Scientist: The target is a gamma-glutamylcyclotransferase from Microbacteriaceae, possibly just one domain of it.

Its sequence is MLDQPGVDDDAARTTHDVFSFGTLRQGSVQQAIYGGPVPTVPDSLVGWRLTTVRITDPAVIAASGSDEHPGIERSGDPADRVDGGVLTLDDGGLAATDRYESVGYERTSVVLASGREAWIYVPRPGVDA

The starting minibinder, 63 residues long, is QNFIDLMKELIEEVKKTDSKEAKKILEEFKESLKKFKGNEEDFFIFLRIFYKRMFLLLARLKQ

The predicted pose of the binder on its target:
């Protein structure tokens, strides 16, 4: 009898940590994307800083409810940090997160303030939208 | 770099639900797109906003 990979009795199988400073931490978003809450703990991204992109188009402002769009960029300065949370996901959860975040963004690996390795989503290099 | 294709695919999935919520968000997207006059960066933000809204709607409807 062949066992299926990813059967839940293999609880020590691969998990993936995703750092978010945004809406992925919200219970309602997790419910929609993952079908329920996932382990989420505070952590920080060192050497990065929050950015704000001012939205100028009235149709975009009306659609978003804000004239600002938050972002993140690597600064390289250890005095800079972004506080957020780390979601611990299985393979299906990581795939769902990839689909949710994928418009113009890509996943890259970082080491957080805790020493934890995690994924973050950043704009793709050279993406022109 | 294929985020336009991702958007098109998601729109087709949302259309297939044929729900009142789907019709509303698709109409909002269409009307906002007609009015859009911003730069390229504004357009990228526009697409991400609607993509994420449609993604969450679809995910909730599948539950």
């Amino acid at each position: 009898m062949l066992d299926q990979p990813g059967v839940d009795d293999d609880a020590a199988r691969t998990t993936h940590d995703v750092f978010s400073f945004g809406t992925l931490r919200q219970g309602s978003v997790q419910q929609a994307i993952y079908g329920g809450p996932v382990p989420t703990v505070p952590d920080s991204l060192v050497g990065w800083r929050l950015t704000t992109v001012r939205i100028t188009d009235p149709a975009v402002i009306a659609a978003s409810g804000s004239d600002e769009h938050p972002g993140i960029e690597r600064s390289g300065d250890p005095a800079d940090r972004v506080d957020g949370g780390v979601l611990t996901l299985d393979d299906g959860g990581l795939a769902a997160t990839d689909r949710y975040e994928s418009v113009g963004y890509e996943r890259t690996s970082v080491v957080l303030a805790s020493g934890r390795e995690a994924w973050i989503y950043v704009p793709r290099p050279g993406v022109d939208a | 770099q294929n985020f336009i294709d991702l958007m098109k695919e998601l729109i087709e999935e949302v259309k297939k639900t044929d729900s009142k919520e789907a019709k509303k968000i698709l109409e909002e997207f269409k009307e906002s797109l007609k009015k859009f006059k911003g730069n390229e960066e504004d357009f990228f933000i526009f697409l991400r906003i609607f993509y994420k809204r449609m993604f969450l709607l679809l995910a909730r409807l599948k539950q």

Where do they meet?

Colleague: Mainly the binder's third helix lies across the target, touching patches around A32, V53 to S64, and R99 to Y105. All structures here are computed, and each effect on binding comes from a calculated interface score rather than an experiment.

Scientist: The first step is I49L/F55W, in that helix. Binder I49 rests on target S64, and F55 on target R99 and Y100.

Colleague: The pair is inferior to the start by the score. L49 adds target A63 and W55 adds I33, but binder Y51 loses target Y100. The larger ring may disturb nearby packing, though either mutation could be responsible.

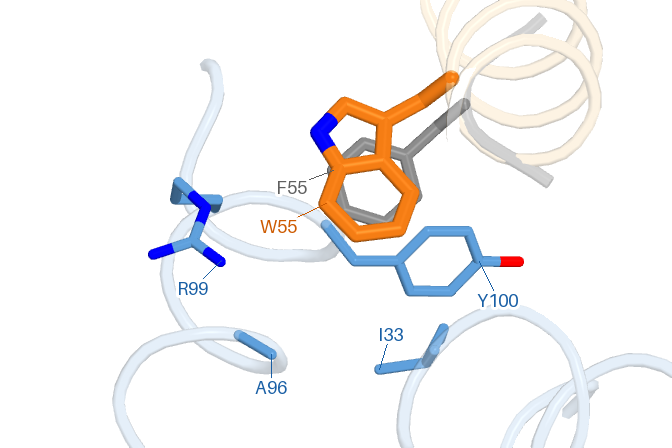
F55W near target I33, R99 and Y100, with the old side chain gray, the new one orange and target residues blue. These views use one predicted model apiece and draw its polar contacts as dashes; the discussion ignores those that don't recur across predictions.

Scientist: What about D42E/F46L? Binder D42 hydrogen-bonds to target T56 and touches D57, while F46 sits on target V60.

Colleague: A predicted gain, so this becomes the best design so far. E42 keeps the T56 bond and adds bonds to the target backbone at T56 and D57, while L46 still covers V60. Glutamate's extra reach plausibly helps, but the mutations aren't separated.

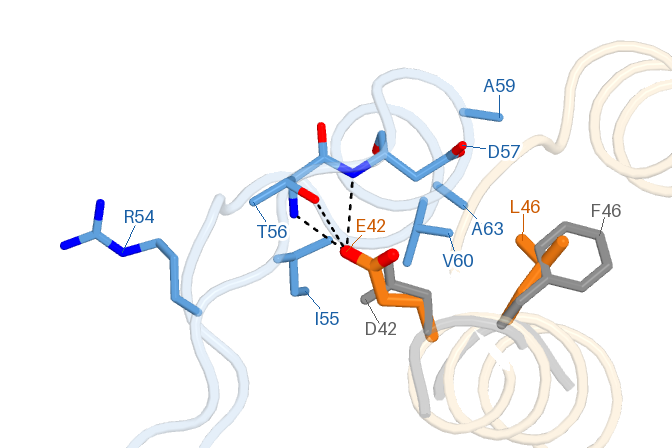
D42E and F46L beside target T56, D57 and V60.

Scientist: From there, F44M/F55V. Binder F44 spans target V103 to Y105 and V127; F55 lies against target R99 and Y100.

Colleague: The score is about level, and neither is kept. M44 has no steady contact and V55 retains only Y100. The contacts don't explain why that costs so little.

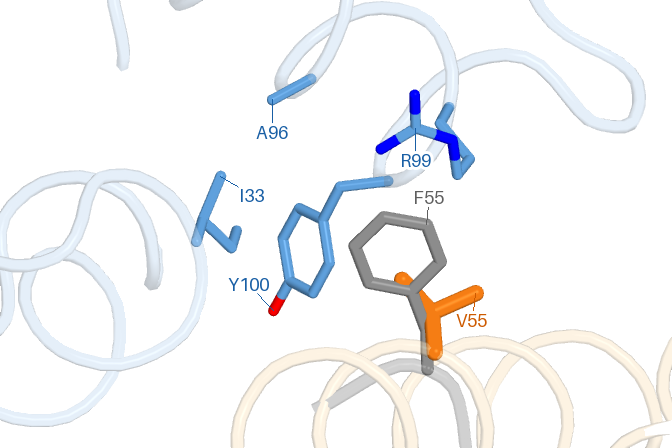
F55V near target R99 and Y100.

Scientist: E41R reverses a charge early in the third helix, where the glutamate touches target V53.

Colleague: Predicted binding is essentially unchanged, so E41 stays. The arginine keeps V53 and forms a salt bridge with target D128, perhaps too exposed to water to add much.

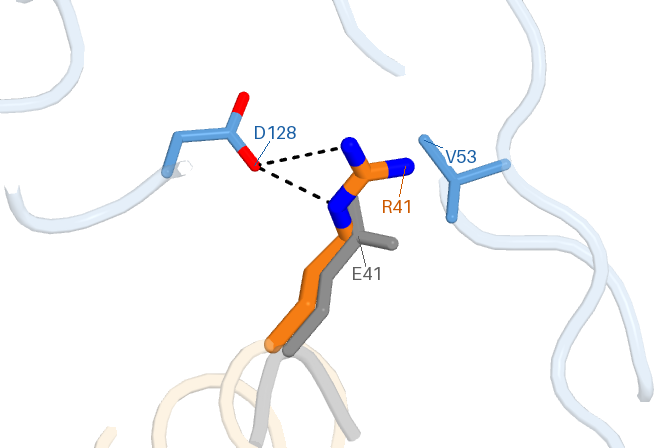
E41R with target V53 and D128.

Scientist: And K52L? The binder's lysine packs against target Y100 and pairs with E101.

Colleague: That makes a poorer predicted binder. Leucine still touches Y100 but cannot form the salt bridge, suggesting that the charge matters here.

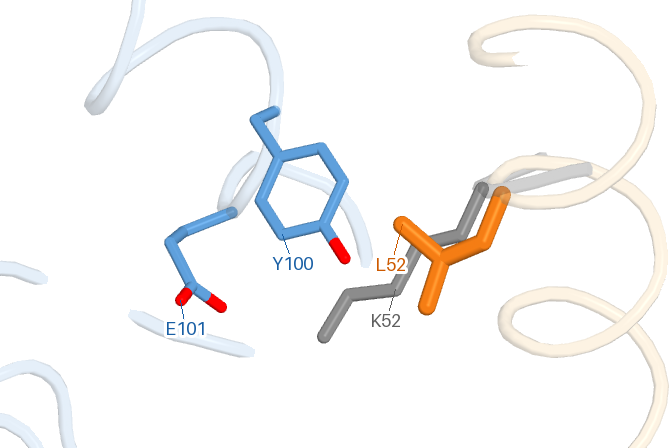
K52L beside target Y100 and E101.

Scientist: Next is E41R/E42D/F55W. In the binder, E41 touches target V53, E42 bonds to target T56 and D57, and F55 meets target R99 and Y100.

Colleague: A large predicted loss. R41 adds target V127 and a bond to the R54 backbone, but the shorter D42 loses both backbone bonds, and W55 gains nothing. Since E41R alone is neutral, suspicion falls on the other two.

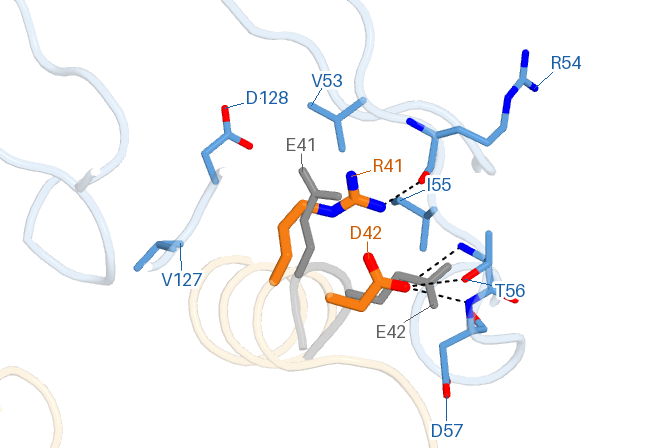
E42D and E41R near target V53, R54, T56, D57 and V127.

Scientist: How does T17L/I49P fare? Binder T17 is in a loop with no steady target contact, and I49 now packs against target A63 and S64.

Colleague: It is far inferior by the score. Neither new residue holds a contact. Proline lacks the backbone hydrogen a helix needs, so it probably distorts the binding helix, although T17L may contribute.

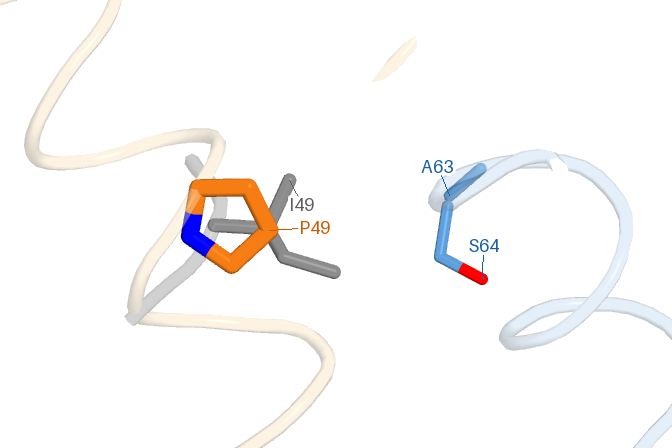
I49P near target A63 and S64.

Scientist: Then R48Y/Q63L. Binder R48 pairs with target E101, bonds to the E101 and V103 backbone, and packs against V103 and Y105. The terminal Q63 hydrogen-bonds to target Q31 and A32.

Colleague: This is a much poorer predicted binder, and it can't be placed on the target with confidence. Losing polar anchors at two separate spots may be too much, but there are no reliable contacts to check.

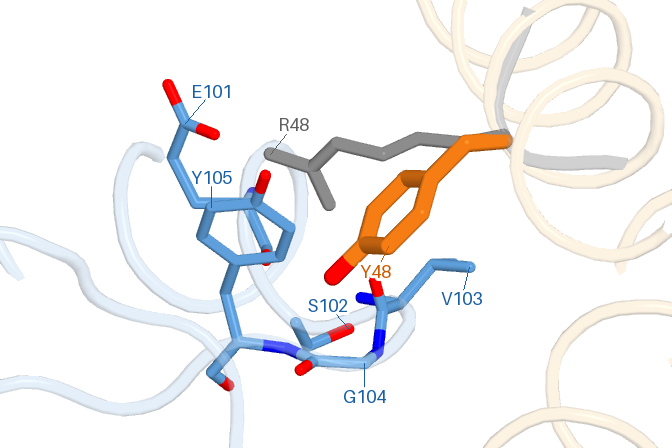
R48Y near target E101, V103 and Y105, with the variant laid onto the earlier design's pose.

Scientist: What about R48Y/A59G? It replaces the same arginine, along with the binder alanine resting on target A32.

Colleague: The score hardly moves, and the pair isn't kept. Y48 packs against target H69 and Y105, G59 grazes A32, and binder F55 and L56 pick up target I33 and A32. New packing may offset the lost bonds. So R48Y can be tolerated, which points toward Q63L, or that combination, in the previous step.

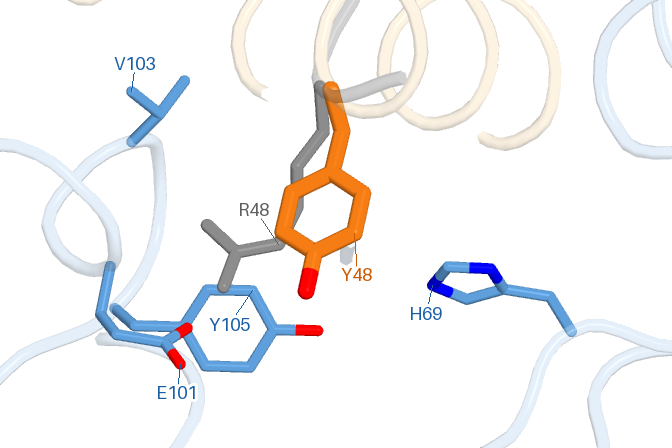
R48Y among target H69, E101, V103 and Y105.

Scientist: Now E40R/E41R/F44M. Binder E40 has no steady contact, E41 touches target V53, and F44 covers target V103 to Y105 and V127.

Colleague: The trio is superior by the score and becomes the best design so far. R40 brushes target V127, R41 bonds to the D128 backbone, and M44 packs against V103 and V127. Swapping two acids for arginines may suit the acidic D128 neighborhood. E41R and F44M each appeared in neutral steps, so E40R or the combination may be what counts.

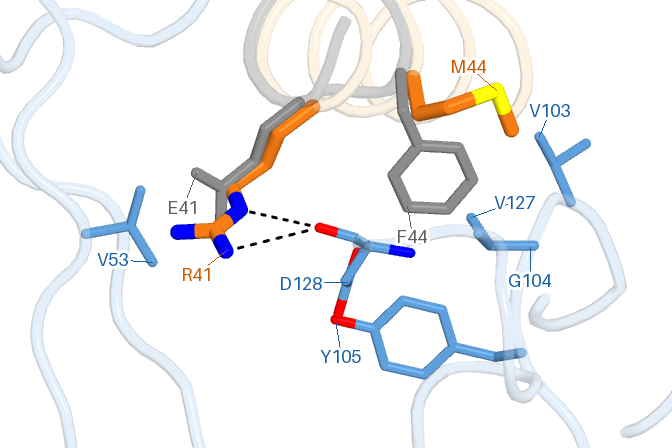
F44M and E41R near target V53, V103, V127 and D128.

Scientist: L6I is in the binder's first helix, where the leucine only grazes target S102.

Colleague: It gives a better predicted binder and is carried forward. I6 lightly touches target S102 and V103, and its binder neighbor M7 now packs against V103. The branched side chain may subtly reseat the first helix.

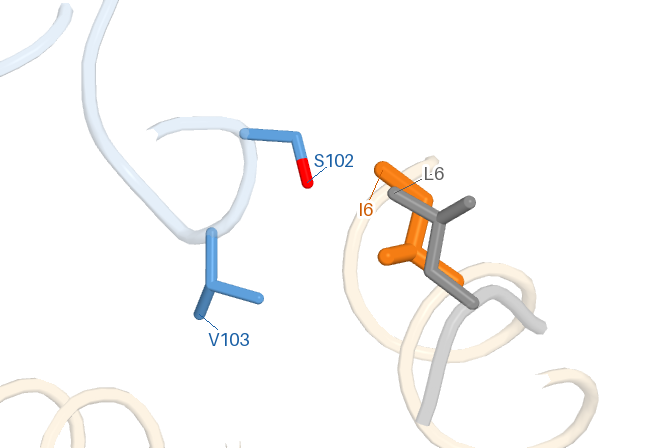
L6I near target S102 and V103.

Scientist: On that design, E31N/F55V. Binder E31, in the second helix, has no steady target contact; F55 rests on target R99 and Y100.

Colleague: A predicted loss. N31 makes no steady contact either, and V55 gives up R99. Reduced packing could matter, but F55V was tolerated alongside F44M, so E31N or the changed background may share the blame.

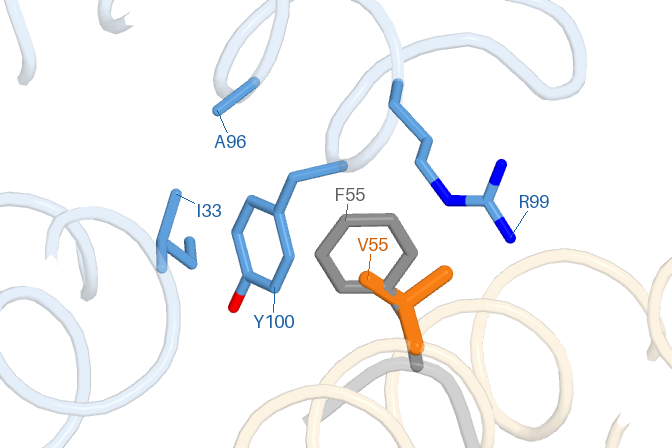
F55V beside target R99 and Y100.

Scientist: K52A/F55Y changes the binder lysine paired with target E101 and the ring on target R99 and Y100.

Colleague: By the score it is far inferior, with no dependable bound arrangement. Alanine gives up both the charge and the long chain that lay against Y100. That fits the K52L result, though the tyrosine's role is unresolved.

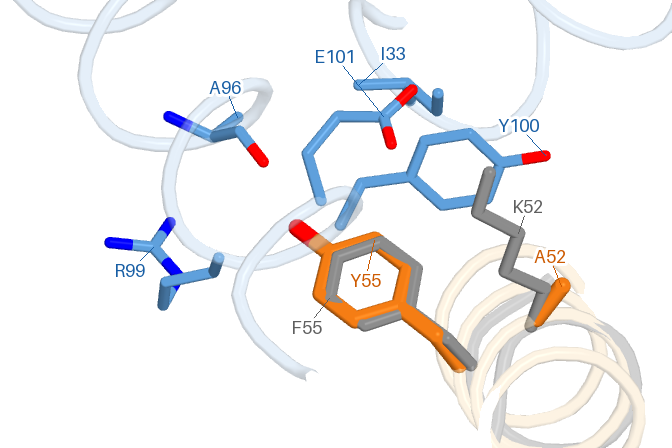
K52A and F55Y near target R99, Y100 and E101, with the variant laid onto the earlier design's pose.

Scientist: And S32A, in the binder's second helix? The serine just brushes target A59.

Colleague: There is no real predicted change, so serine stays. Alanine makes the same glancing contact, and the hydroxyl seems to matter little.

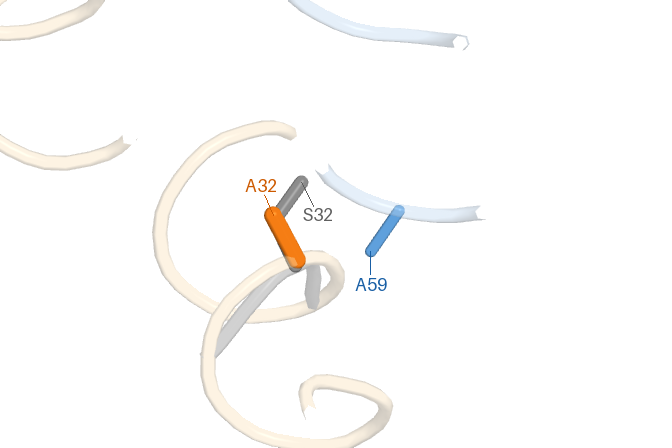
S32A near target A59.

Scientist: Take Y51H. The binder's tyrosine packs against target R99, Y100 and V103, and hydrogen-bonds to S102 and the R99 backbone.

Colleague: The result is a poorer predicted binder. Histidine keeps the backbone bond and V103 but loses the rest. The smaller ring probably can't span this patch.

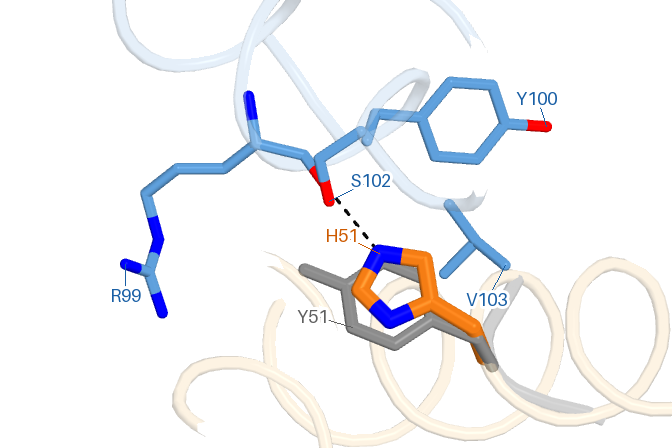
Y51H among target R99, Y100, S102 and V103.

Scientist: What does L46P do? That binder leucine sits on target V60.

Colleague: It brings a predicted loss. Proline still touches V60, but the binder's loop residues K37 and G38 lose their backbone bonds to target D57, and M7 leaves V103. A distorted helix would explain such distant effects, which new contacts at target V29 and A32 don't offset.

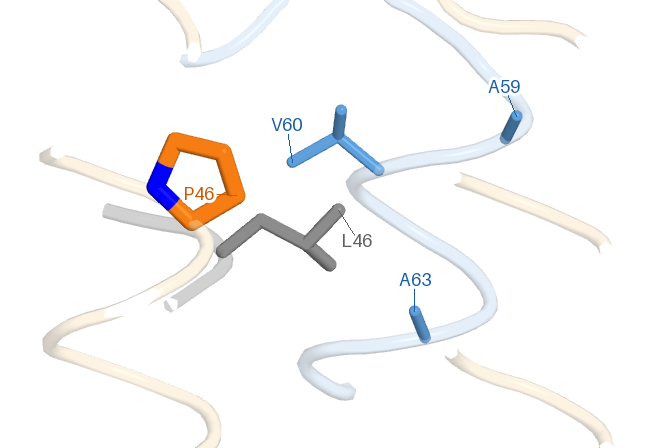
L46P beside target V60.

Scientist: L47D alters a binder residue that only skims target V103.

Colleague: It is inferior by the score. Aspartate skims V103 too, but binder E42 and R48 lose packing on target I55 and V103. A charge in this greasy spot may unsettle the helix.

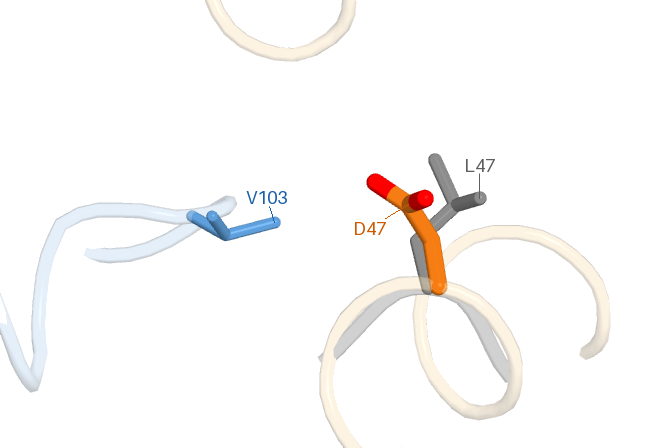
L47D near target V103.

Scientist: Then L46M/L47W/R48L. Binder L46 covers target V60, L47 skims V103, and R48 has its bonds to target E101 and V103.

Colleague: The predicted loss is large. M46 keeps V60 and W47 packs against V103, but L48 retains only target Y105, and binder I49 and F50 both leave target A63. Lost polar bonds and a bulky tryptophan could each contribute.

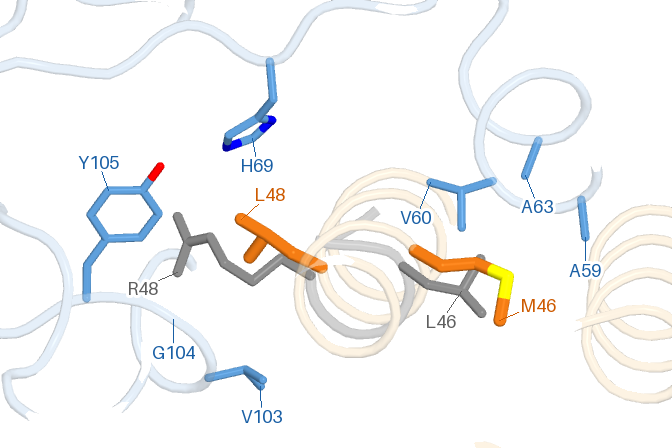
R48L and L46M near target V60, A63, V103 and Y105.

Scientist: Which design is best overall?

Colleague: The one carrying L6I/E40R/E41R/D42E/F44M/F46L. It is far superior to the start by the score, with a confidently modelled interface.

Its sequence is QNFIDIMKELIEEVKKTDSKEAKKILEEFKESLKKFKGNRREFMILLRIFYKRMFLLLARLKQ

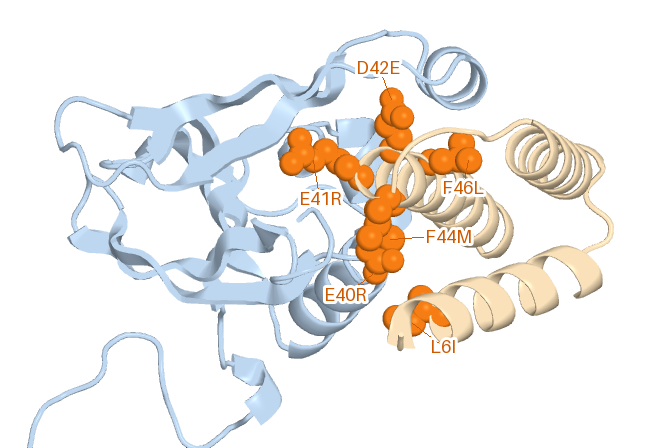
The final complex, with the target pale blue, the binder pale orange and side chains that differ from the start as orange spheres.

Scientist: So what does this target want from a binder?

Colleague: The predictions favor an unbroken third helix combining polar anchors with packing. The clearest cases are tyrosine at binder position 51, spanning target R99 to V103, and lysine at 52, pairing with target E101. Glutamate at 42 for the target's T56 and D57 backbone, arginine at 48 for E101, and glutamine at 63 for Q31 also look useful, though none is isolated and tyrosine can stand in at 48.

Around these, the predictions favor nonpolar binder residues: isoleucine at 6, methionine at 44 near target V103, leucine at 46 on V60, isoleucine at 49 on A63 and S64, and phenylalanine at 55 on Y100. Arginines at 40 and 41 are favored as a group with M44. They disfavor proline in the binding helix, aspartate at 47, histidine at 51 and an uncharged residue at 52, while tryptophan at 55 appears only in poorer predicted binders.